Substitutions in a minibinder against an Rrf2 family regulator

A tyrosine on one of the target's helices is the most distinctive residue of this site, with a methionine, a phenylalanine and a leucine of the starting binder gathered around it. The target is an Rrf2 family transcriptional regulator from Bacillota, and the binder is a 91-residue minibinder. All structures and outcomes here are computed, and none has been measured.

Target sequence: MNITTRGQYGVRAVFELAMRYGQGAVPLREVARRQNLPDNYLEQLMGPLRKAGLVRSVRGAQGGYMLARDPAEITVGDVLRVLEGPITPVDCAGGDAGASACCPDGEACTVRSVWVRIRDAVNEVVDSITFEDLRRQELERRSRRGLVYYI

Starting binder: QSFFNLDAESYSAEELERLLDFFRRAAEKYEDELGDKFEELLEEVERWVANGGKGSAYEIMSQAMDIMMENFDDDDPVFDAFLEAMWDLNQ

A model of the two together, with the target as the first chain:
Amino acid sequence: MNITTRGQYGVRAVFELAMRYGQGAVPLREVARRQNLPDNYLEQLMGPLRKAGLVRSVRGAQGGYMLARDPAEITVGDVLRVLEGPITPVDCAGGDAGASACCPDGEACTVRSVWVRIRDAVNEVVDSITFEDLRRQELERRSRRGLVYYI
Amino acid sequence: QSFFNLDAESYSAEELERLLDFFRRAAEKYEDELGDKFEELLEEVERWVANGGKGSAYEIMSQAMDIMMENFDDDDPVFDAFLEAMWDLNQ
């Protein structure tokens, strides 16, 4: 599975921006502090996300980053694909027609169907979760902290 | 393990030892790819700890990240392993 730590950090960074959506740009170091990440790495993540139109930067003393679109329009899958490429368990199930890479004999083509089904299931999950969904879940979690039992 | 906050004002002895262990492992693990670069950083971390570990570990981790970003592409498995180690430190 190609969902790596880079993808996890990226989802967390976009989540921080989603929590602040509509409140202006968020300074890079504030996002970095909340995510416990060095600024220089976070800026590396923001480049591809900006190019893909998921975030945008604002210059100046009140500058920083913000979502480029409503968090209800951005899925977890959108972010992962920008940062990791196709979400697939093996290369031959990713992106375009990778069948020739897996299937030099007919038996490999049959087994490829397993990986395609896993790919489709994972993509369905990550494409069904928006950053508005995550924002809402976090607000609910925060409201319950005063009444929470440790599990 | 406790969450390791890179931007804390001070660290316990246990937290400082965890940070030292992270850098000792990194210096050993990346010796073939980076030569002495992490060893030099480890010496700086050791001096910082010897002086009480005042201030945040943020600058030290940023220096480590600069070394990695300067020497590896963001899709390099070596870079991924470093990110995983950093993730595990923060758990």
């Amino acid at each position: 599975m190609n969902i790596t730590t880079r993808g996890q950090y990226g989802v967390r960074a976009v989540f921080e921006l989603a929590m602040r959506y509509g409140q202006g740009a968020v300074p890079l170091r504030e996002v970095a502090r909340r995510q416990n990440l060095p600024d220089n790495y976070l800026e590396q993540l923001m480049g591809p996300l900006r190019k893909a139109g998921l975030v945008r930067s604002v210059r100046g003393a009140q500058g920083g980053y913000m979502l480029a679109r409503d968090p209800a329009e951005i899925t977890v899958g959108d972010v992962l694909r920008v940062l990791e490429g196709p979400i697939t368990p093996v290369d031959c199930a990713g992106g375009d027609a990778g069948a020739s890479a897996c299937c030099p004999d007919g038996e490999a083509c049959t087994v490829r169907s397993v990986w395609v089904r896993i790919r489709d299931a994972v993509n369905e999950v990550v494409d069904s979760i928006t950053f508005e969904d995550l924002r809402r879940q976090e607000l609910e979690r925060r409201s319950r902290r005063g009444l929470v039992y440790y599990i | 393990q406790s969450f390791f906050n890179l931007d804390a004002e001070s660290y316990s002895a246990e937290e400082l030892e965890r940070l030292l262990d992270f850098f000792r492992r990194a210096a050993e693990k990346y010796e073939d790819e980076l030569g002495d670069k992490f060893e030099e950083l480890l010496e700086e971390v050791e001096r910082w700890v010897a002086n009480g570990g005042k201030g945040s570990a943020y600058e030290i981790m940023s220096q480590a990240m600069d070394i990695m970003m300067e020497n590896f592409d963001d899709d390099d498995p070596v870079f991924d392993a470093f990110l995983e180690a950093m993730w595990d430190l923060n758990q």

That tyrosine is target Y41. Substitutions are always in the binder, and each step is made on, and compared with, the best design so far.

1. D80E and E84Q both sit in helix 4, where D80 has no stable contact and E84 only grazes target T5. Predicted affinity rises, and both are carried forward. E80 rests against target T4 and hydrogen bonds to the backbone and side chain of T5, while Q84 also bonds to that threonine. Binder M69 picks up target Y41. Glutamate's extra methylene plausibly supplies the reach that aspartate lacks, though either substitution could be contributing.

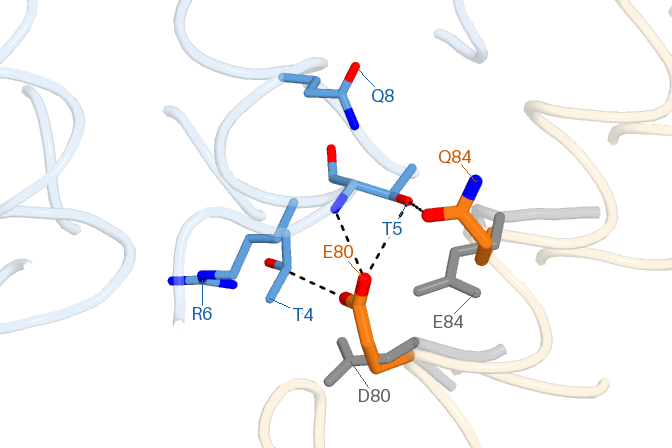
D80E and E84Q near target T4, T5, R6 and Q8, with old side chains gray, new ones orange and target residues blue. Only one of the repeated predictions is pictured each time, with dashes for its possible hydrogen bonds; only those that persist from model to model count as bonds in the text.

2. D7Q changes a loop residue that forms a salt bridge with target R33, and W87Y changes a helix 4 residue lying across target T5, Q8, Y9 and R12. The pair is predicted to be neutral and is not kept. Q7 still touches target R33, the smaller Y87 covers only target T5 and Y9, and binder L6 gains target L37 and P38. That gain may offset the losses.

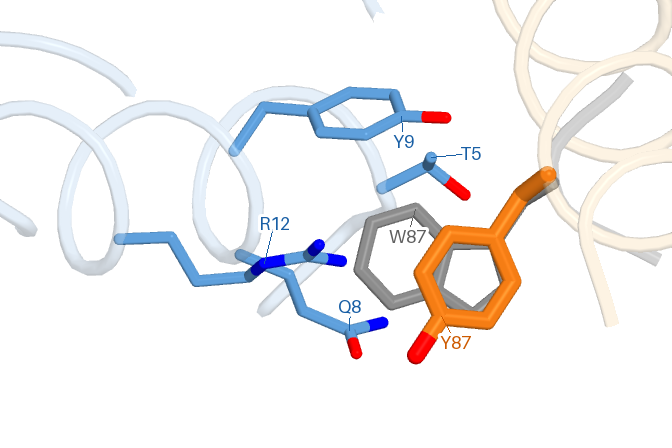
W87Y beside target T5, Q8, Y9 and R12.

3. L83W and M86L alter helix 4, where L83 nestles among target T5, R6 and Y41 and M86 brushes target Y9. Computed binding goes down sharply, so both are dropped. No reliable bound arrangement emerges, leaving no new contacts to inspect. Tryptophan may be too bulky for a space that leucine fits, although its effect is not isolated.

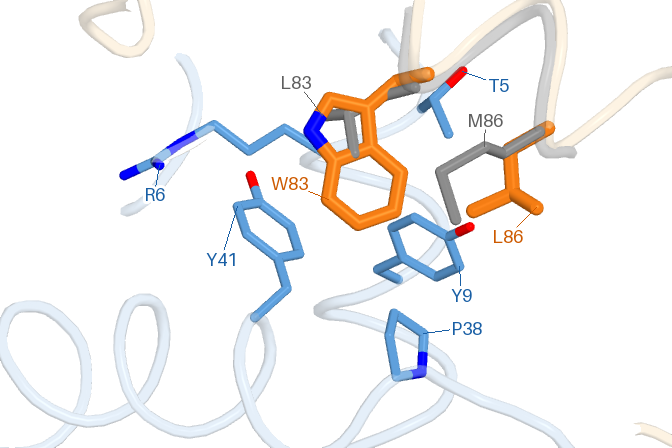
L83W and M86L laid onto the earlier design's pose, with target T5, R6, Y9, P38 and Y41.

4. S62Q and M65K in helix 3 come with E80L. The backbone of S62 bonds to target N40, M65 lies against target P38, N40 and Y41, and E80 holds target T4 and T5. The set is predicted to be strongly deleterious and is discarded. The binder's placement becomes uncertain. Leucine cannot make glutamate's side-chain hydrogen bonds, and lysine brings charge to a largely nonpolar patch, so either could be responsible.

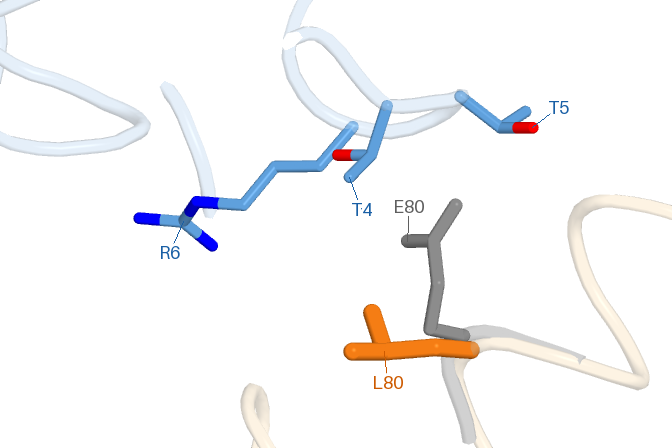
E80L overlaid on the earlier pose, near target T4, T5 and R6.

5. L6W, Y58W and L83R span the interface. Loop residue L6 touches target R29 and R33, Y58 in helix 3 touches target A32 and hydrogen bonds to D39, and L83 meets target T5, R6 and Y41. Predicted affinity falls steeply, and none is retained. Without a dependable complex, the reason is a guess: R83 would put positive charge beside target R6, and the tryptophans may crowd each other.

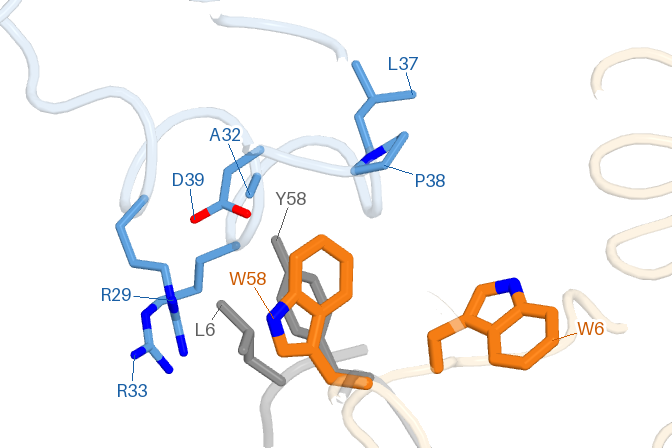
Y58W and L6W on the earlier pose, with target R29, A32, R33 and L37 through D39.

6. S62P, D74Q and F79M replace, respectively, the serine bonded to target N40, a loop aspartate that pairs with target R6 and touches Q44, and a helix 4 phenylalanine against target Y41. The predicted effect is strongly negative, and the set is dropped. The variant cannot be placed with confidence. Proline lacks an amide hydrogen and may distort helix 3, while losing the salt bridge or the aromatic ring could add to the cost.

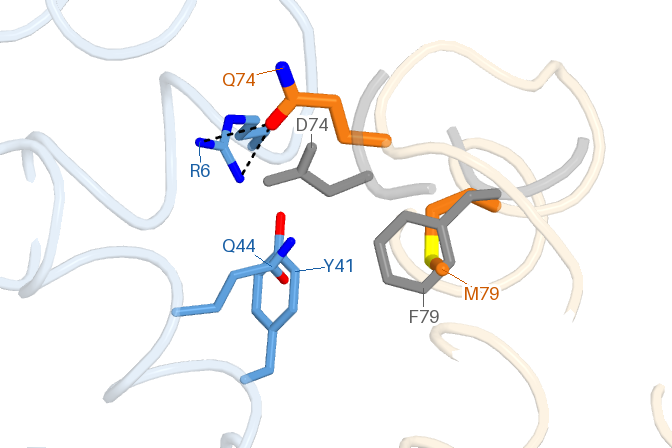
D74Q and F79M with target R6, Y41 and Q44.

7. D7Y, D66N and D74M each replace an aspartate. D7 pairs with target R33, D66 in helix 3 hydrogen bonds to target N40, and D74 pairs with target R6 and touches Q44. This combination is expected to enhance affinity and becomes the best design so far. Y7 lies along target R29, A32 and R33 and bonds to the backbone of L37. N66 keeps the bond to target N40, and M74 settles against target R6, Y41 and Q44. Binder L6 gains target L37 and P38, while binder Y58 leaves target D39 to bond with R29. Broader packing seems to outweigh the lost salt bridges, which are often worth little when exposed to water, but the credit belongs to the whole set.

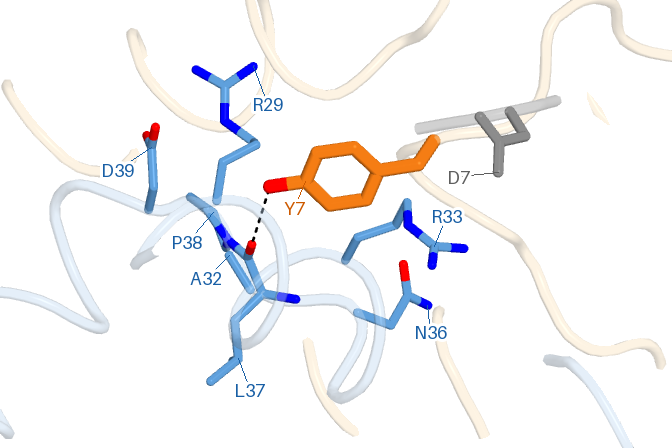
D7Y among target R29, A32, R33 and N36 through D39.

8. M65W, E80A and L83I change the methionine on target N40 and Y41, the glutamate on target T4 and T5, and the leucine on target T5, R6 and Y41. Computed binding goes down a long way, and the set is abandoned. No trustworthy pose is found. Alanine gives up the glutamate's hydrogen bonds, while a larger ring and a differently branched side chain may both fit poorly around target Y41.

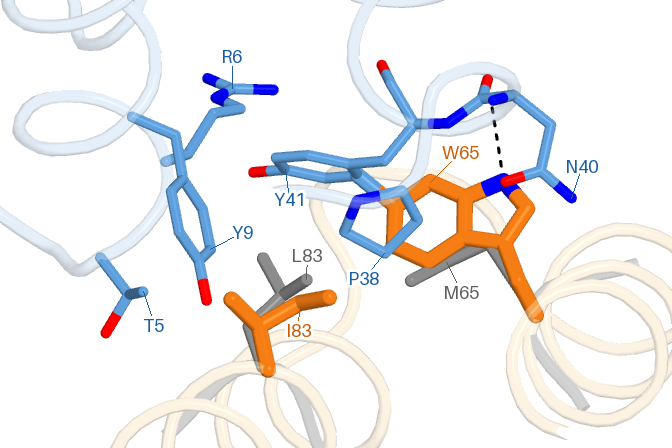
L83I and M65W with target T5, R6, Y9, P38, N40 and Y41.

9. F4V, M86L and N90T surround a target loop. The backbone of F4, in the binder's opening loop, bonds to target N36. In helix 4, M86 touches target Y9 and P38, and N90 bonds to the backbone of target N36. The trio is predicted to be beneficial and is carried forward. V4 preserves the backbone bond, T90 touches target N36 and bonds to it through its own backbone, and L86 only skims target Y9, L37 and P38. Binder Q91 gains a bond to the backbone of target Q35, while binder F3, L6 and M69 lose some packing. These mixed changes do not clearly explain the gain.

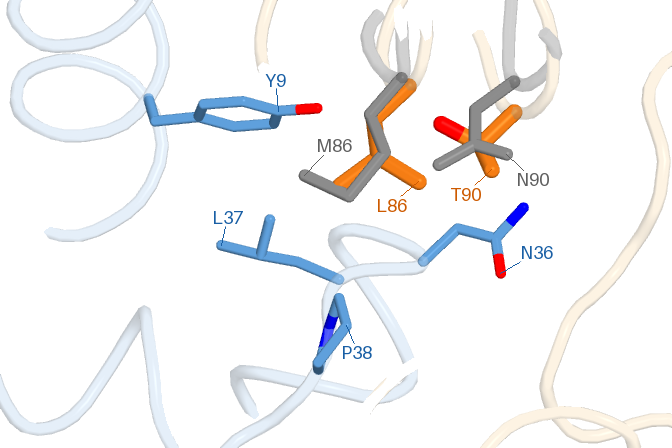
M86L and N90T beside target Y9, N36, L37 and P38.

10. A26F in helix 1 and E59D in helix 3 change residues with no lasting target contact. Predicted affinity stays about level, and neither is kept. The new side chains do not engage the target either. Binder M69 picks up target Q44 and binder M74 touches target R6, evidently to little effect.

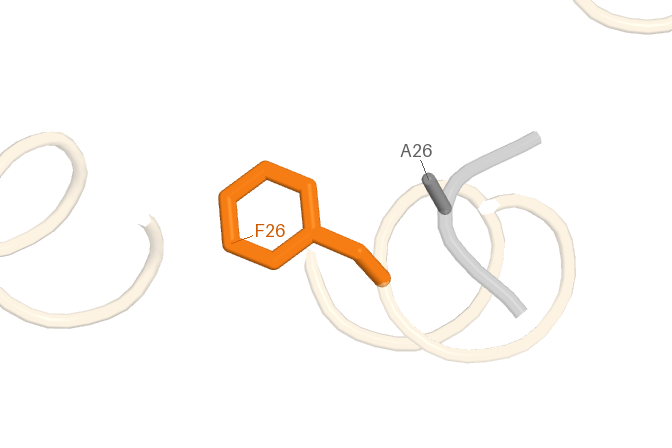
A26F, with no target residue close enough to draw.

11. K29E in helix 1 joins K37E and E39A in helix 2, all at positions that make no steady contact. Computed binding is essentially unchanged, so the best design so far stands. The replacements also stay clear of the target, which suggests that extra negative charge this far away matters little, despite the site's arginines.

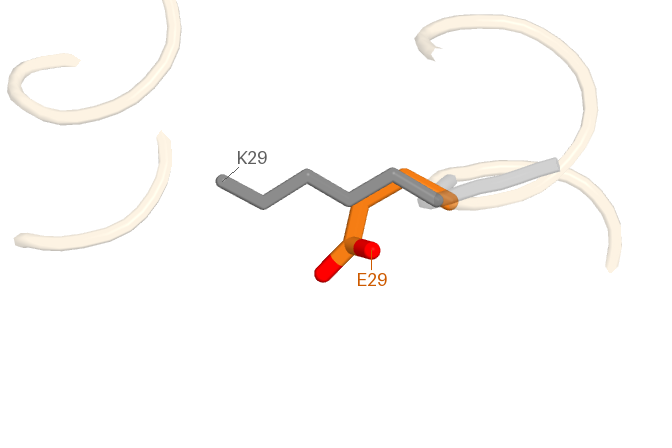
K29E, with no target residue within drawing range.

12. A8S in the opening loop, E43A in helix 2 and I60L in helix 3 replace residues that have no consistent target partner. The predicted effect is neutral, and they are left out. None of the new residues finds a partner, so the binding face is probably undisturbed.

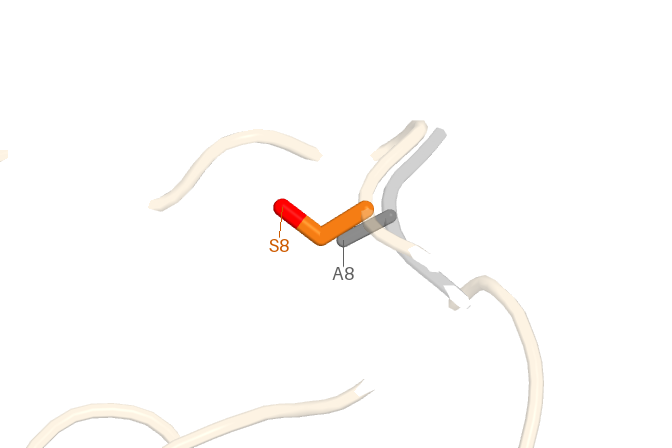
A8S, with no target residue near enough to show.

13. Y7L, M74F and E80D come together. Y7 covers target R29, A32 and R33 and bonds to the L37 backbone, M74 touches target Y41 and Q44, and E80 holds target T4 and T5. They are expected to reduce affinity greatly and are dropped. L7 reaches only target R33, and D80 merely brushes target T4, with the bonds to T5 gone. Binder Y58 trades its bond to target R29 for the D39 backbone. F74 contacts target R6, Y41 and Q44, so the shortened side chains at 7 and 80 are the likelier causes.

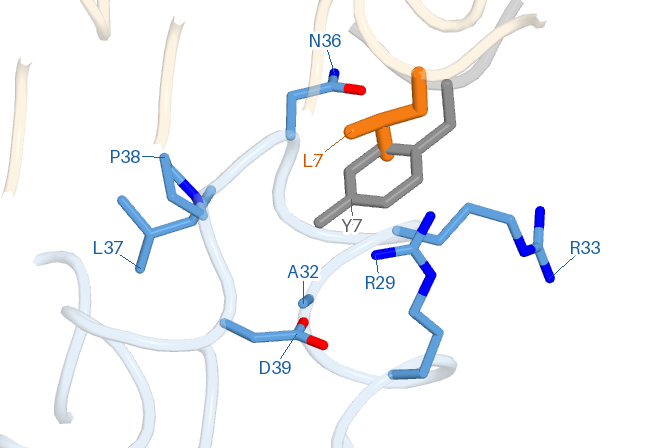
Y7L with target R29, A32, R33 and N36 through D39.

14. V4Q, Y7E and Q91T alter both ends of the chain. The V4 backbone bonds to target N36, Y7 spans target R29, A32, R33 and L37, and Q91 bonds to target R12 and the Q35 backbone. Predicted affinity falls, and none is adopted. Q4 keeps the backbone bond, but T91 hardly reaches target R12. E7 forms a salt bridge with target R29 and still touches R33, yet loses A32 and L37. A charge pair apparently cannot repay what is lost at 7 and 91.

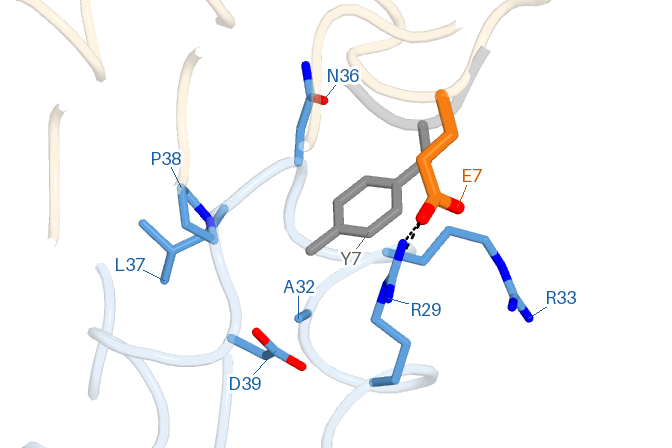
Y7E facing target R29, A32, R33 and N36 through D39.

15. F79N, E80H and L86I all lie in helix 4, where F79 leans on target Y41, E80 bonds to target T5, and L86 lightly touches target Y9, L37 and P38. The predicted effect is heavily negative, and the set is discarded. The bound position is no longer well defined. Likely reasons are a small polar residue replacing the ring beside target Y41 and the loss of the carboxylate at 80.

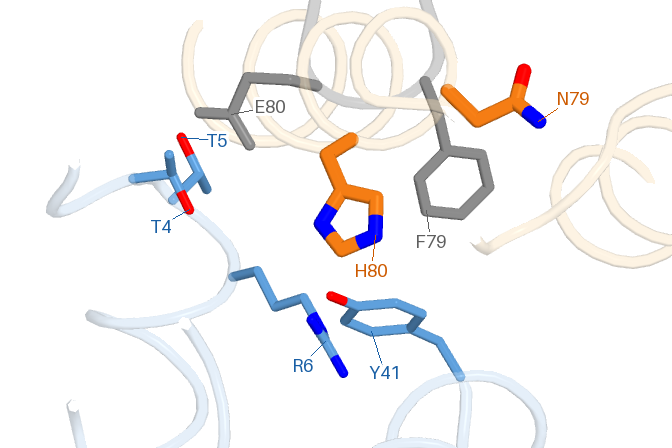
E80H and F79N placed on the earlier pose, with target T4, T5, R6 and Y41.

16. Y58Q, S62T and E80K change residues that hydrogen bond to target R29, N40 and T5, respectively. Computed binding goes down markedly, so none is kept. No convincing complex is predicted. Lysine's side chain cannot accept hydrogen bonds as glutamate's does and may be repelled by target R6, although the lost ring at 58 or a branched residue at 62 could also matter.

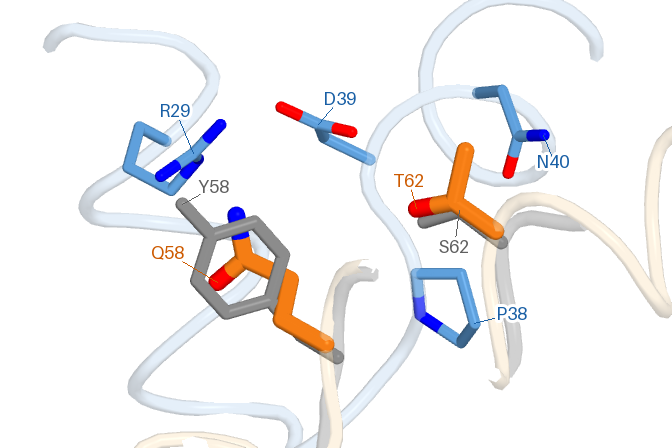
S62T and Y58Q superimposed on the earlier pose, with target R29, P38, D39 and N40.

17. M69P, F79M and L83Y all replace residues touching target Y41, with M69 also on target N40 and L83 on target T5 and R6. They are predicted to be severely deleterious and are set aside. The pose is too uncertain to read contacts from. Proline may disrupt helix 3, and tyrosine may overfill the leucine's space.

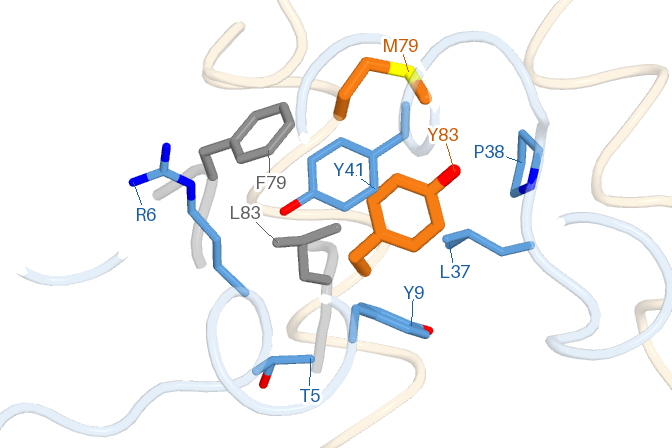
L83Y and F79M laid over the earlier pose, with target T5, R6, Y9, L37, P38 and Y41.

18. F79W, E80H and L83V replace the phenylalanine on target Y41, the glutamate on target T4 and T5, and the leucine among target T5, R6 and Y41. The set is expected to reduce affinity and is not kept. W79 and V83 both touch target Y41, but V83 no longer reaches target T5 or R6, and H80 has no stable contact. Binder M69 also loses target Y41. A looser hold around target T5 is the probable cause.

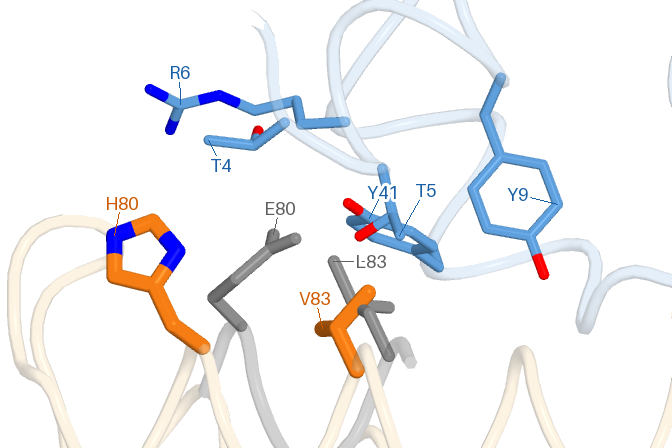
L83V and E80H near target T4, T5, R6, Y9 and Y41.

The best design overall is the one from step 9, carrying F4V, D7Y, D66N, D74M, D80E, E84Q, M86L and N90T. Its computed binding is far better than that of the starting design, and its interface is predicted with confidence.

Final binder: QSFVNLYAESYSAEELERLLDFFRRAAEKYEDELGDKFEELLEEVERWVANGGKGSAYEIMSQAMNIMMENFDMDDPVFEAFLQALWDLTQ

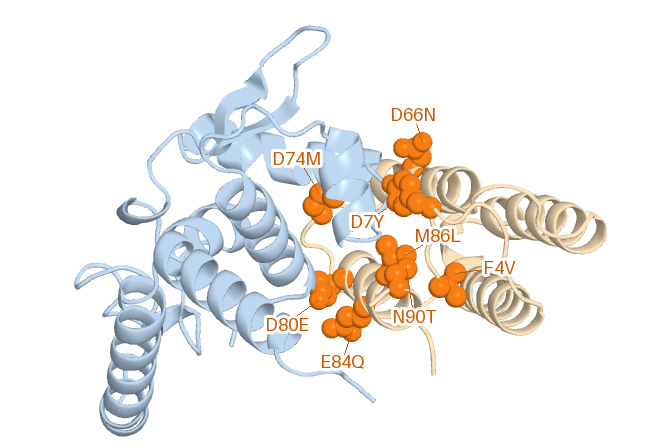
The whole final complex, with the target pale blue, the binder pale orange and side chains that differ from the start as orange spheres.

The predictions favor a nonpolar collar around target Y41, made of binder M65, M69, M74, F79 and L83. Beside it they favor glutamate at 80, long enough to hydrogen bond with target T5. Every set that replaces this glutamate lowers predicted affinity, though it is never changed alone. On the other flank they favor tyrosine at 7, whose ring can lie along target R29, A32 and R33 while its hydroxyl reaches the L37 backbone.

Target N36 is held by the binder backbone at 4, 6 and 90, and the bond from position 4 survives each side chain tried. Binder Y58, S62, N66 and Q91 add hydrogen bonds, M61 covers target P38, and W87 lies across the target's T5 to R12 stretch, where tyrosine also appears tolerable. Substitutions away from this face make little predicted difference.

Since the substitutions come in groups, what to avoid is an inference. The predictions disfavor sets that put proline in helix 3, bring charged or small polar residues into the collar, change the size or branching of L83, or give up the reach of Y7 and E80.